Biochemist: The target is an HK97 gp10 family phage protein from Propionibacteriaceae.

Target sequence: MTERPPSRAEAAAHRIALSDAASRHESTRAQQLVDEFVREARARGHEPQPLMAQLLSGRTVRTDKRGWYLRKNQSLAIGEDGGYYVLTVPGGMVERLRGVKLQPTPPPLQVGRGGRDGETGDLREFLAMTLERLAQR

Starting binder: SEEENYELIDEILELIKELARKEGKEDEARAFYRYLRNKAKKFIKKGDDKGLRELLKELKRQLRKRIAQ

Predicted structure:
């Protein structure tokens, strides 16, 4: 027999992929802002630093990326490669022992959406504040 | 089973929506969404229903713990 029919899991994964695509126009604009941030940070001589992530269990682990944290609580970062990285990630014992290979996510124009503390706002503002923090000595 | 995988995916999608409603967790929810998509595609491409089920069970456990924090 040639090929098996699609499973319900394959159909569900297709639904997941369709939901993901809805935000691409916003992330194109946001990615331009991230790219500008990386160029500016490099032009100002701000060295990227190794990024740490937190597993869902709460444990801190090493990652394969370097960059600049966007928040004081270190939950988000811009990589030197231009990636937007969420630093709370799935993983288990393998990731604890060997670290995590981070995957970039499309950046949003609004960071921390749904929060009620002073840590929500436009991506542009977070990037500007990060450049200001990096300039302080 | 295939029915079990479908149920697990539906439960995980609901947990991701719940996580997205928590304070400041929308970015995490989107990252989990992409993680699910990328990992599930690998198992589906291989036809590995057992591996997919184990992935989905583990992700469900991790999401429940994260939501409880």
């Amino acid at each position: 027999m040639t090929e098996r029919p699609p499973s319900r899991a394959e159909a569900a994964a297709h639904r997941i992929a369709l939901s993901d695509a809805a935000s691409r126009h916003e992330s194109t604009r946001a990615q331009q802002l991230v790219d500008e941030f990386v160029r500016e940070a490099r032009a100002r001589g701000h060295e990227p630093q190794p990024l740490m992530a937190q597993l869902l269990s709460g444990r801190t682990v090493r990652t394969d990326k370097r960059g600049w944290y966007l928040r004081k609580n270190q939950s988000l970062a811009i990589g030197e490669d231009g990636g937007y990285y969420v630093l709370t990630v799935p993983g288990g014992m393998v990731e604890r022992l060997r670290g995590v290979k981070l995957q970039p996510t499309p950046p949003p124009l609004q960071v921390g959406r749904g929060g009620r503390d002073g840590e929500t706002g436009d991506l542009r503002e977070f990037l500007a504040m990060t450049l200001e923090r990096l300039a302080q000595r | 089973s295939e029915e079990e995988n479908y149920e697990l995916i539906d439960e995980i999608l609901e947990l991701i929506k719940e996580l997205a409603r928590k304070e400041g967790k929308e970015d995490e929810a989107r990252a989990f969404y992409r993680y699910l998509r990328n990992k599930a595609k690998k198992f589906i491409k291989k036809g590995d229903d057992k591996g997919l089920r184990e992935l989905l069970k583990e992700l469900k456990r991790q999401l429940r713990k994260r939501i409880a924090q």

Every structure and binding effect we discuss is a computational prediction, not a measurement.

How does the binder fare with G24E and Q62I?

Structural biologist: It scores below the starting design, which stays the parent. The binder trades a flexible loop glycine for an acid, and a polar helix 3 residue for a hydrophobic one. Neither design docks reliably, so contacts cannot explain the drop.

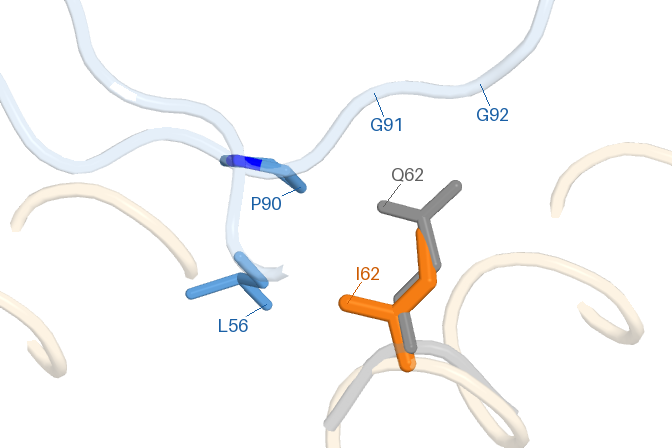
Binder edit Q62I, with the old side chain gray, the new one orange and target L56, P90, G91 and G92 blue. The close-ups each come from a single predicted structure, whose polar contacts are dashed; the discussion ignores those that don't recur across predictions.

Biochemist: What about Y6Q in helix 1, with R30F, Y35L and I44N in helix 2?

Structural biologist: That candidate is less likely to bind, by the model. It removes two tyrosines, replaces a charge with a ring and makes a hydrophobic site polar, but its placement on the target remains uncertain.

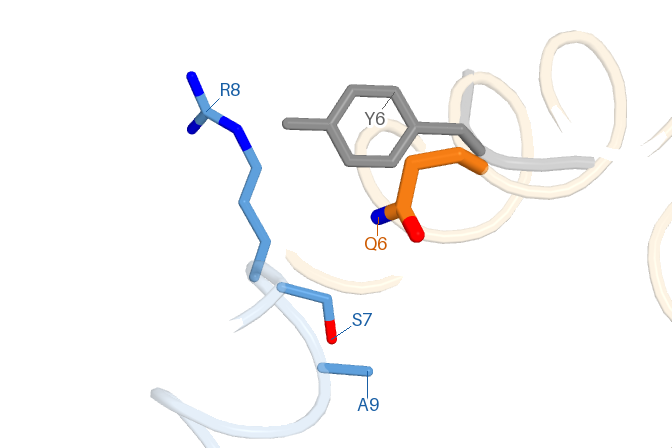
Y6Q near target S7, R8 and A9, with the old binder laid onto the new pose.

Biochemist: And Y33M with L36W?

Structural biologist: The pair scores below the parent. Binder helix 2 gets a flexible methionine and, a turn away, a bulky tryptophan. There are no dependable contacts to compare.

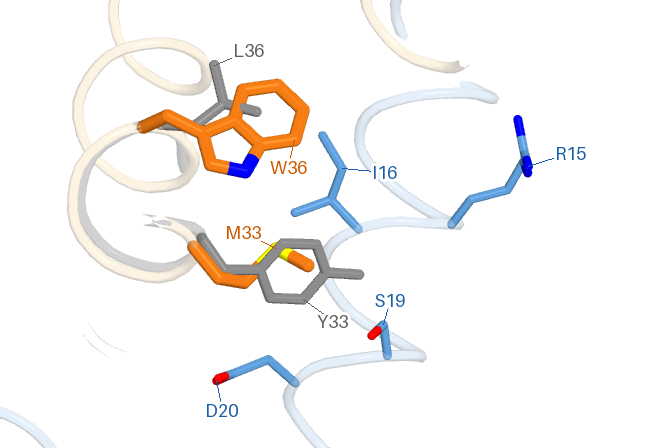
Y33M and L36W beside target R15, I16, S19 and D20.

Biochemist: Suppose Y33M comes with E2D instead.

Structural biologist: Then it scores about level with the parent and is not kept. E2D shortens an acid at the start of helix 1. The comparison hints that tryptophan was the earlier burden, but that edit is not isolated and the docking is still unresolved.

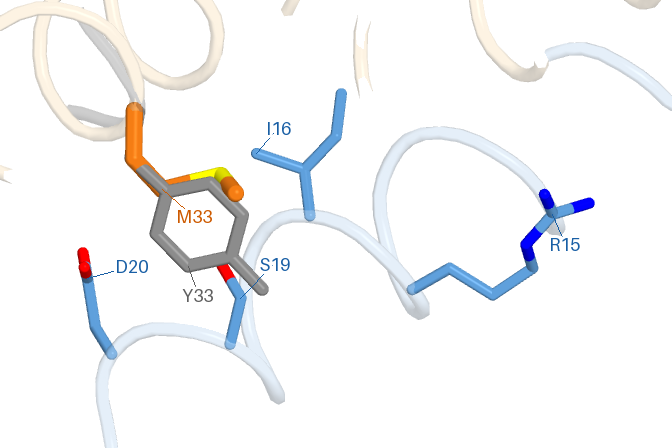
Y33M beside target R15, I16, S19 and D20.

Biochemist: What happens with E2D, L13I, F32H and Y33M?

Structural biologist: Binding becomes less likely, by the model. L13I shifts a side-chain branch in helix 1, and F32H puts a smaller, polar ring in helix 2. Without a settled pose, the cause is unclear.

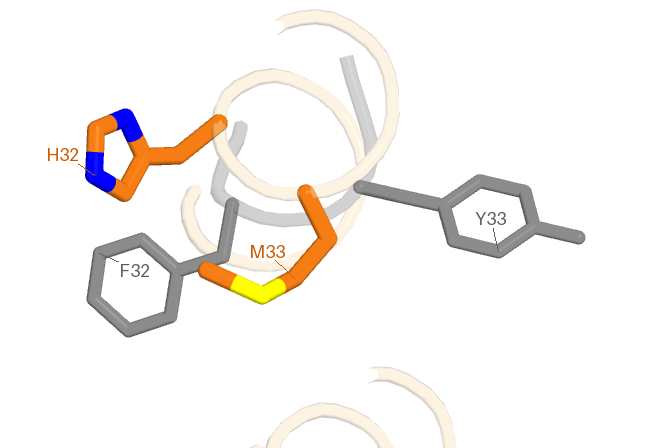
F32H and Y33M, with the old binder laid onto the new pose.

Biochemist: How about F32H with I44K?

Structural biologist: This also scores below the parent. Both edits make hydrophobic positions in helix 2 more polar, and the placement is too uncertain to say what they touch.

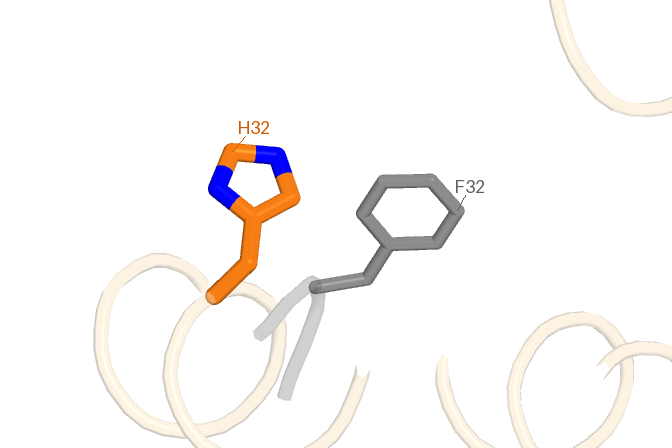
F32H, with the old binder superimposed on the new pose.

Biochemist: And E26D, R34K, L63K and R66K?

Structural biologist: By the model, the candidate is less likely to bind, so the starting design remains the parent. These edits in helices 2 and 3 preserve charge except for L63K, which puts a positive charge at a hydrophobic site. Again, no reliable interface offers a reason.

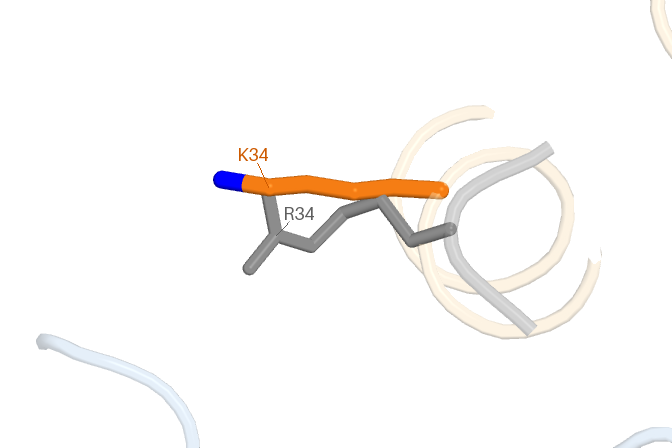
R34K, with the old binder superimposed on the new pose.

Biochemist: What do E2D, Y6A, E23P and K65E do?

Structural biologist: They score above the parent, and all four carry forward. Contacts can now be read. Binder D2 hydrogen-bonds to target S7 and the backbone of target R8 and A9, at the start of a helix, where exposed amide groups suit an acid. Binder D2 and A6 also lie against target R8. In the binder's loop, P23 only grazes target G114 and G115, while E65 in its helix 3 has no lasting partner. No single edit can take the credit.

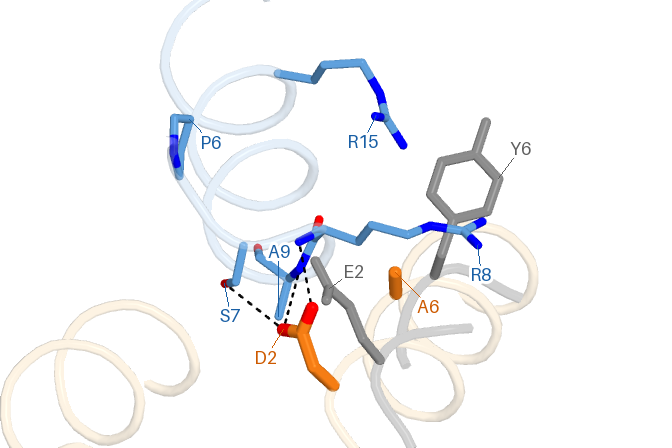
E2D and Y6A with target P6, S7, R8, A9 and R15.

Biochemist: On this parent, what about F32H and Y33M?

Structural biologist: The candidate is far more likely to bind, by the model, and becomes the parent. The local contacts hardly explain it. Binder F32 rested against target L56, V89 and P90, whereas H32 only brushes that patch. Binder M33 still meets target I16 but lacks the tyrosine's hydrogen bond to its backbone.

Elsewhere, binder D27 gains a hydrogen bond to the target G112 backbone, and binder Q62 and L63 settle against target G91 and L56 respectively, although binder N38 loses its bond to target Q103. Perhaps the smaller side chains let the helices seat better. Both edits appeared in an earlier losing candidate, so context seems to matter.

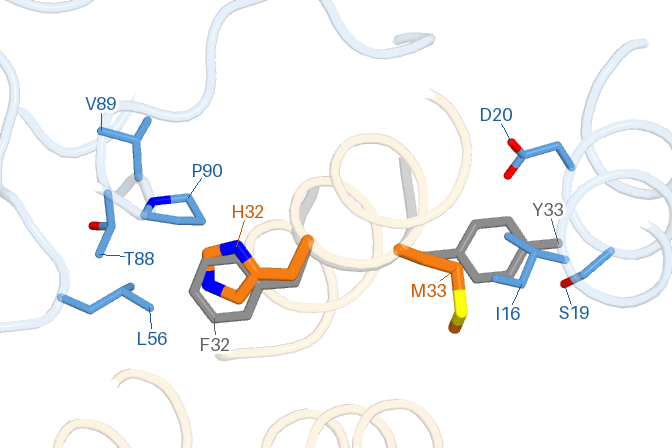
F32H and Y33M with target I16, L56, T88, V89 and P90.

Biochemist: What comes of D2S, D10L, R34M and Y35F?

Structural biologist: The score is essentially unchanged, and the parent stays. Binder S2 gives up the aspartate's hydrogen bonds. Salt bridges vanish from binder positions 3, 10 and 34 to target R8, R15 and D20 respectively, and binder I44 leaves target A9. However, binder L10 now lies against target R8 and A12, binder M34 keeps target T105 and P106, and binder F35 keeps target P90. Either the new packing compensates or those polar contacts contribute little.

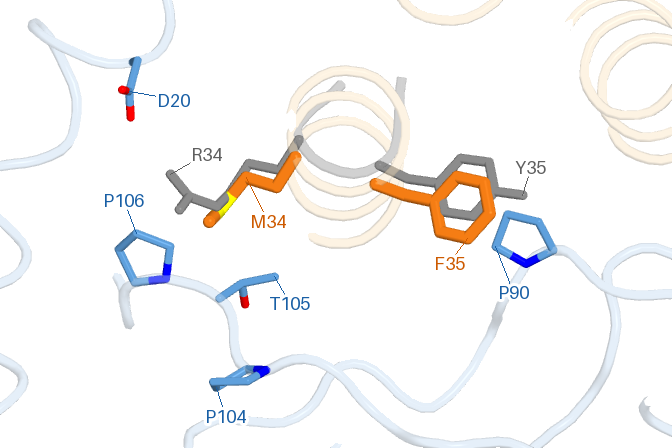
R34M and Y35F with target D20, P90, T105 and P106.

Biochemist: And D2M, E3L, E28D and A31L?

Structural biologist: That scores far below the parent and no longer docks convincingly. Hydrophobic residues replace the binder acids that engaged target S7 through A9, and the acid against target T88 is shortened. Binder A31 sat against target V86, where leucine may not fit. Any of these could contribute.

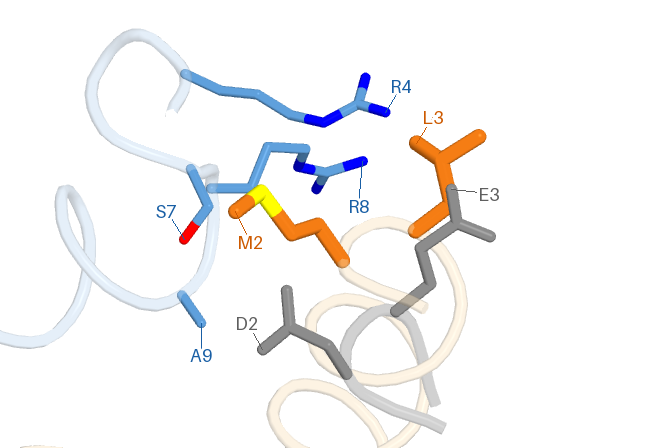
D2M and E3L near target R4, S7, R8 and A9.

Biochemist: What if two positions revert, with D2E and H32F?

Structural biologist: The model makes binding far less likely. The longer binder E2 loses the hydrogen bonds and merely skims target R8 and A9. Binder F32 again presses on target L56 and P90, but binder E3 loses its salt bridge to target R8, and binder Q62 its packing on target G91. Binder D27 trades its bond to target G112 for contact with target L76. Since the candidate with S2 held level, I suspect the phenylalanine, though the pair cannot be separated.

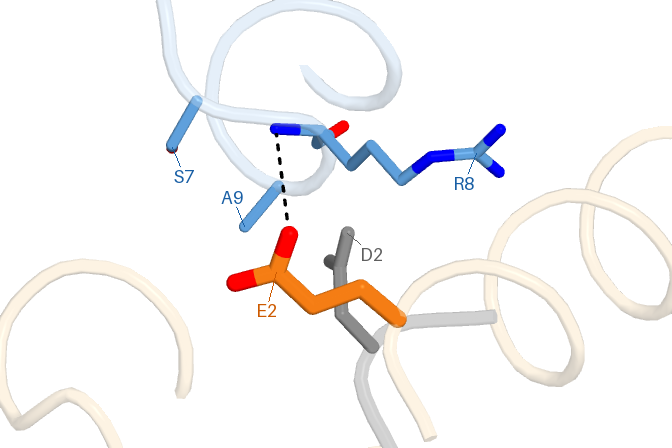
D2E beside target S7, R8 and A9.

Biochemist: How do D2H, E3Q, D27Y and Q62H fare?

Structural biologist: They score far below the parent, with no trustworthy pose. The old binder residues made polar contacts with target S7 through A9, G112 and G91. Disturbing those separate sites together, while removing three acids, may be too much for a surface bearing several arginines.

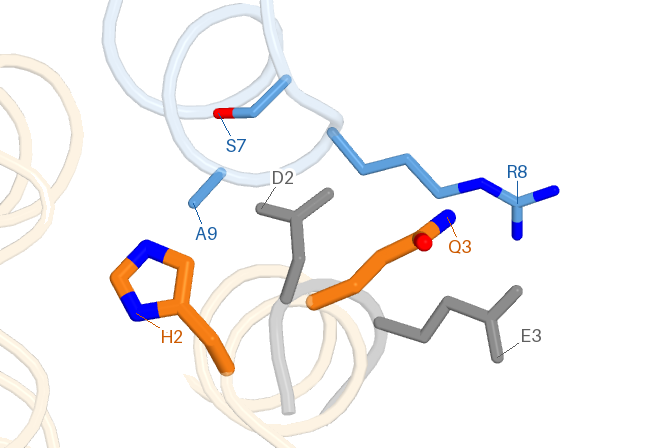
D2H and E3Q near target S7, R8 and A9, with the candidate laid onto the parent's pose.

Biochemist: What about D27E, R34I, K41L and L59F?

Structural biologist: This candidate scores above the parent and replaces it. Binder E27 keeps the bond to the target G112 backbone and, one carbon longer, also hydrogen-bonds to target Y84. Binder L41 nestles against target A13 and H14, where lysine had no stable contact. In helix 3, binder F59 covers target L56 as well as the P90 that leucine reached. Binder G24 also gains a backbone-to-backbone bond with target G114.

Binder I34 keeps target T105 but gives up target P106, and target D20 loses its salt bridges to binder positions 34 and 37. The added packing and hydrogen bonds plausibly outweigh those losses.

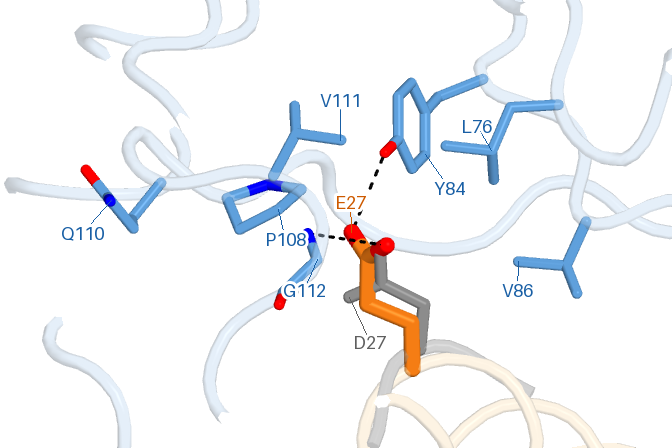
D27E among target L76, Y84, V86 and G112.

Biochemist: And L13I with M33F?

Structural biologist: It is about as likely to bind as the parent, by the model, and is not adopted. Both binder positions touch target I16 before and after, suggesting that this spot accepts different hydrophobic shapes.

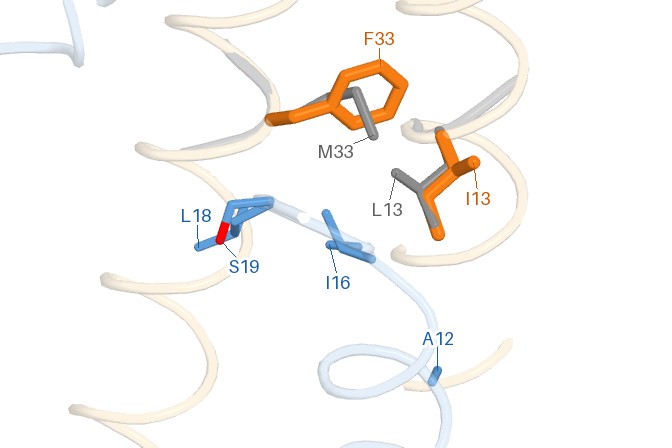
M33F and L13I with target A12, I16, L18 and S19.

Biochemist: What happens with E26D, E27H, H32S and L36K?

Structural biologist: The score falls far below the parent's, and the placement becomes uncertain. Binder E26 and H32 had only glancing contacts. Histidine may fail to reproduce binder E27's bonds to target Y84 and G112, and L36K puts a charge where leucine met the hydrophobic target I16. Neither explanation is tested alone.

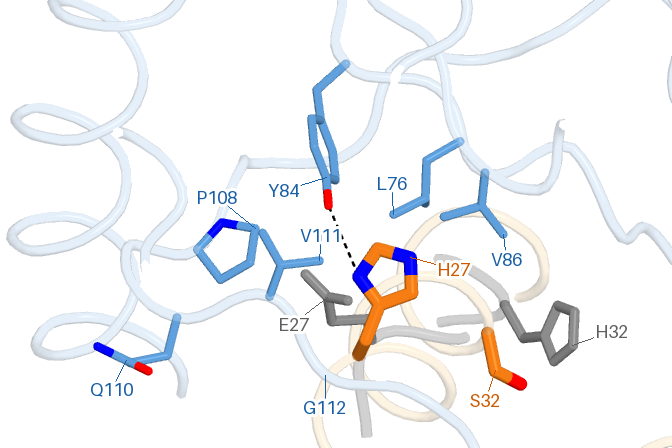
E27H and H32S with target L76, Y84, V86 and G112.

Biochemist: How about A31K and F59A?

Structural biologist: By the model, that is far less likely to bind, and it has no clear docking position. A long, charged lysine replaces the small side chain against target V86, while F59A removes the ring covering target L56 and P90. Crowding, lost packing or both could be responsible.

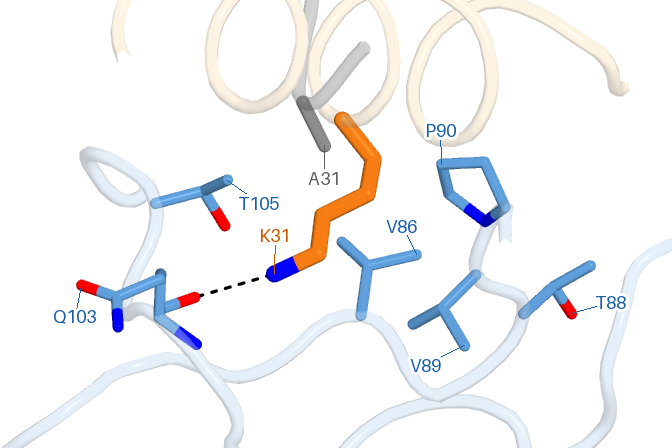
A31K near target V86, T88, V89 and P90.

Biochemist: And binder edits I16L, E27D, I34D and F59L?

Structural biologist: They score far below the parent, which is retained. Binder position 16, in helix 1, has no consistent target contact either way. Binder D27 still bonds to target Y84 but loses G112, binder D34 scarcely reaches target T105 and P106, and binder L59 keeps target P90 but loses L56. Binder G24's bond to target G114 and binder Q62's packing on target G91 also go. An earlier parent carried both D27 and L59, so the new acid at 34 may add to the damage.

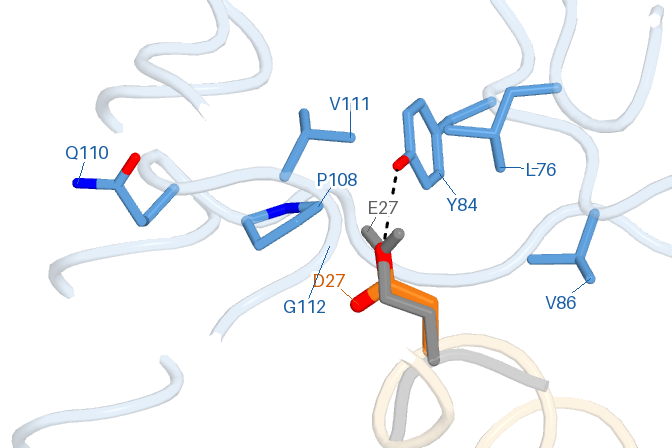
E27D among target L76, Y84, V86 and G112.

Biochemist: Which design comes out best overall?

Structural biologist: The one carrying E2D, Y6A, E23P, D27E, F32H, Y33M, R34I, K41L, L59F and K65E. It scores far above the start, and its interface is predicted with confidence.

Final binder: SDEENAELIDEILELIKELARKPGKEEEARAHMIYLRNKALKFIKKGDDKGLRELLKEFKRQLRERIAQ

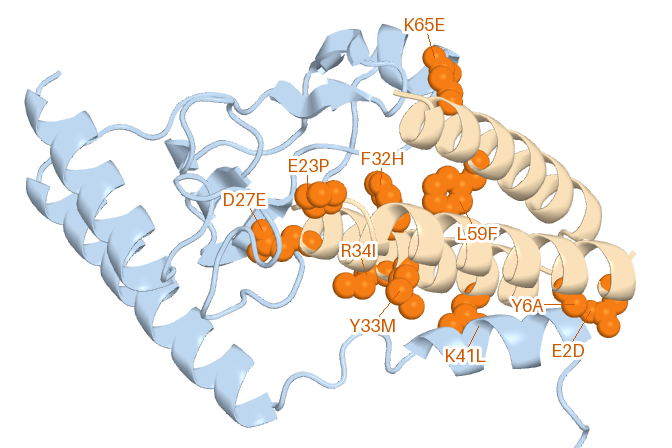
The whole final complex, with the target pale blue, the binder pale orange and side chains that differ from the start as orange spheres.

Biochemist: So what does this target want from a binder?

Structural biologist: The predictions favor hydrophobic packing supported by hydrogen bonds to the target backbone, though every preference is inferred from grouped edits. Binder L13, M33 and L36 gather around target I16, with some freedom of shape at 13 and 33, and binder L41 and I44 lie along the same target helix. The target's L56 and P90 patch takes large, nonpolar or aromatic side chains from binder Y35, F59 and L63. The best design keeps small alanines at binder positions 6 and 31, against target R8 and V86 respectively, and a lightly touching histidine at binder position 32.

For polar contacts, the predictions favor a glutamate at binder 27 spanning target Y84 and G112, with binder G24 and Q62 bonding to the backbone of target G114 and G91. Binder D2 suits the start of the target helix, although its bonds and several salt bridges appear replaceable.

They disfavor combinations that add bulk at binder 31, put charge at 31 or 36, place an acid at 34, shrink 59, restore phenylalanine at 32, or replace the acid at 27 with a ring.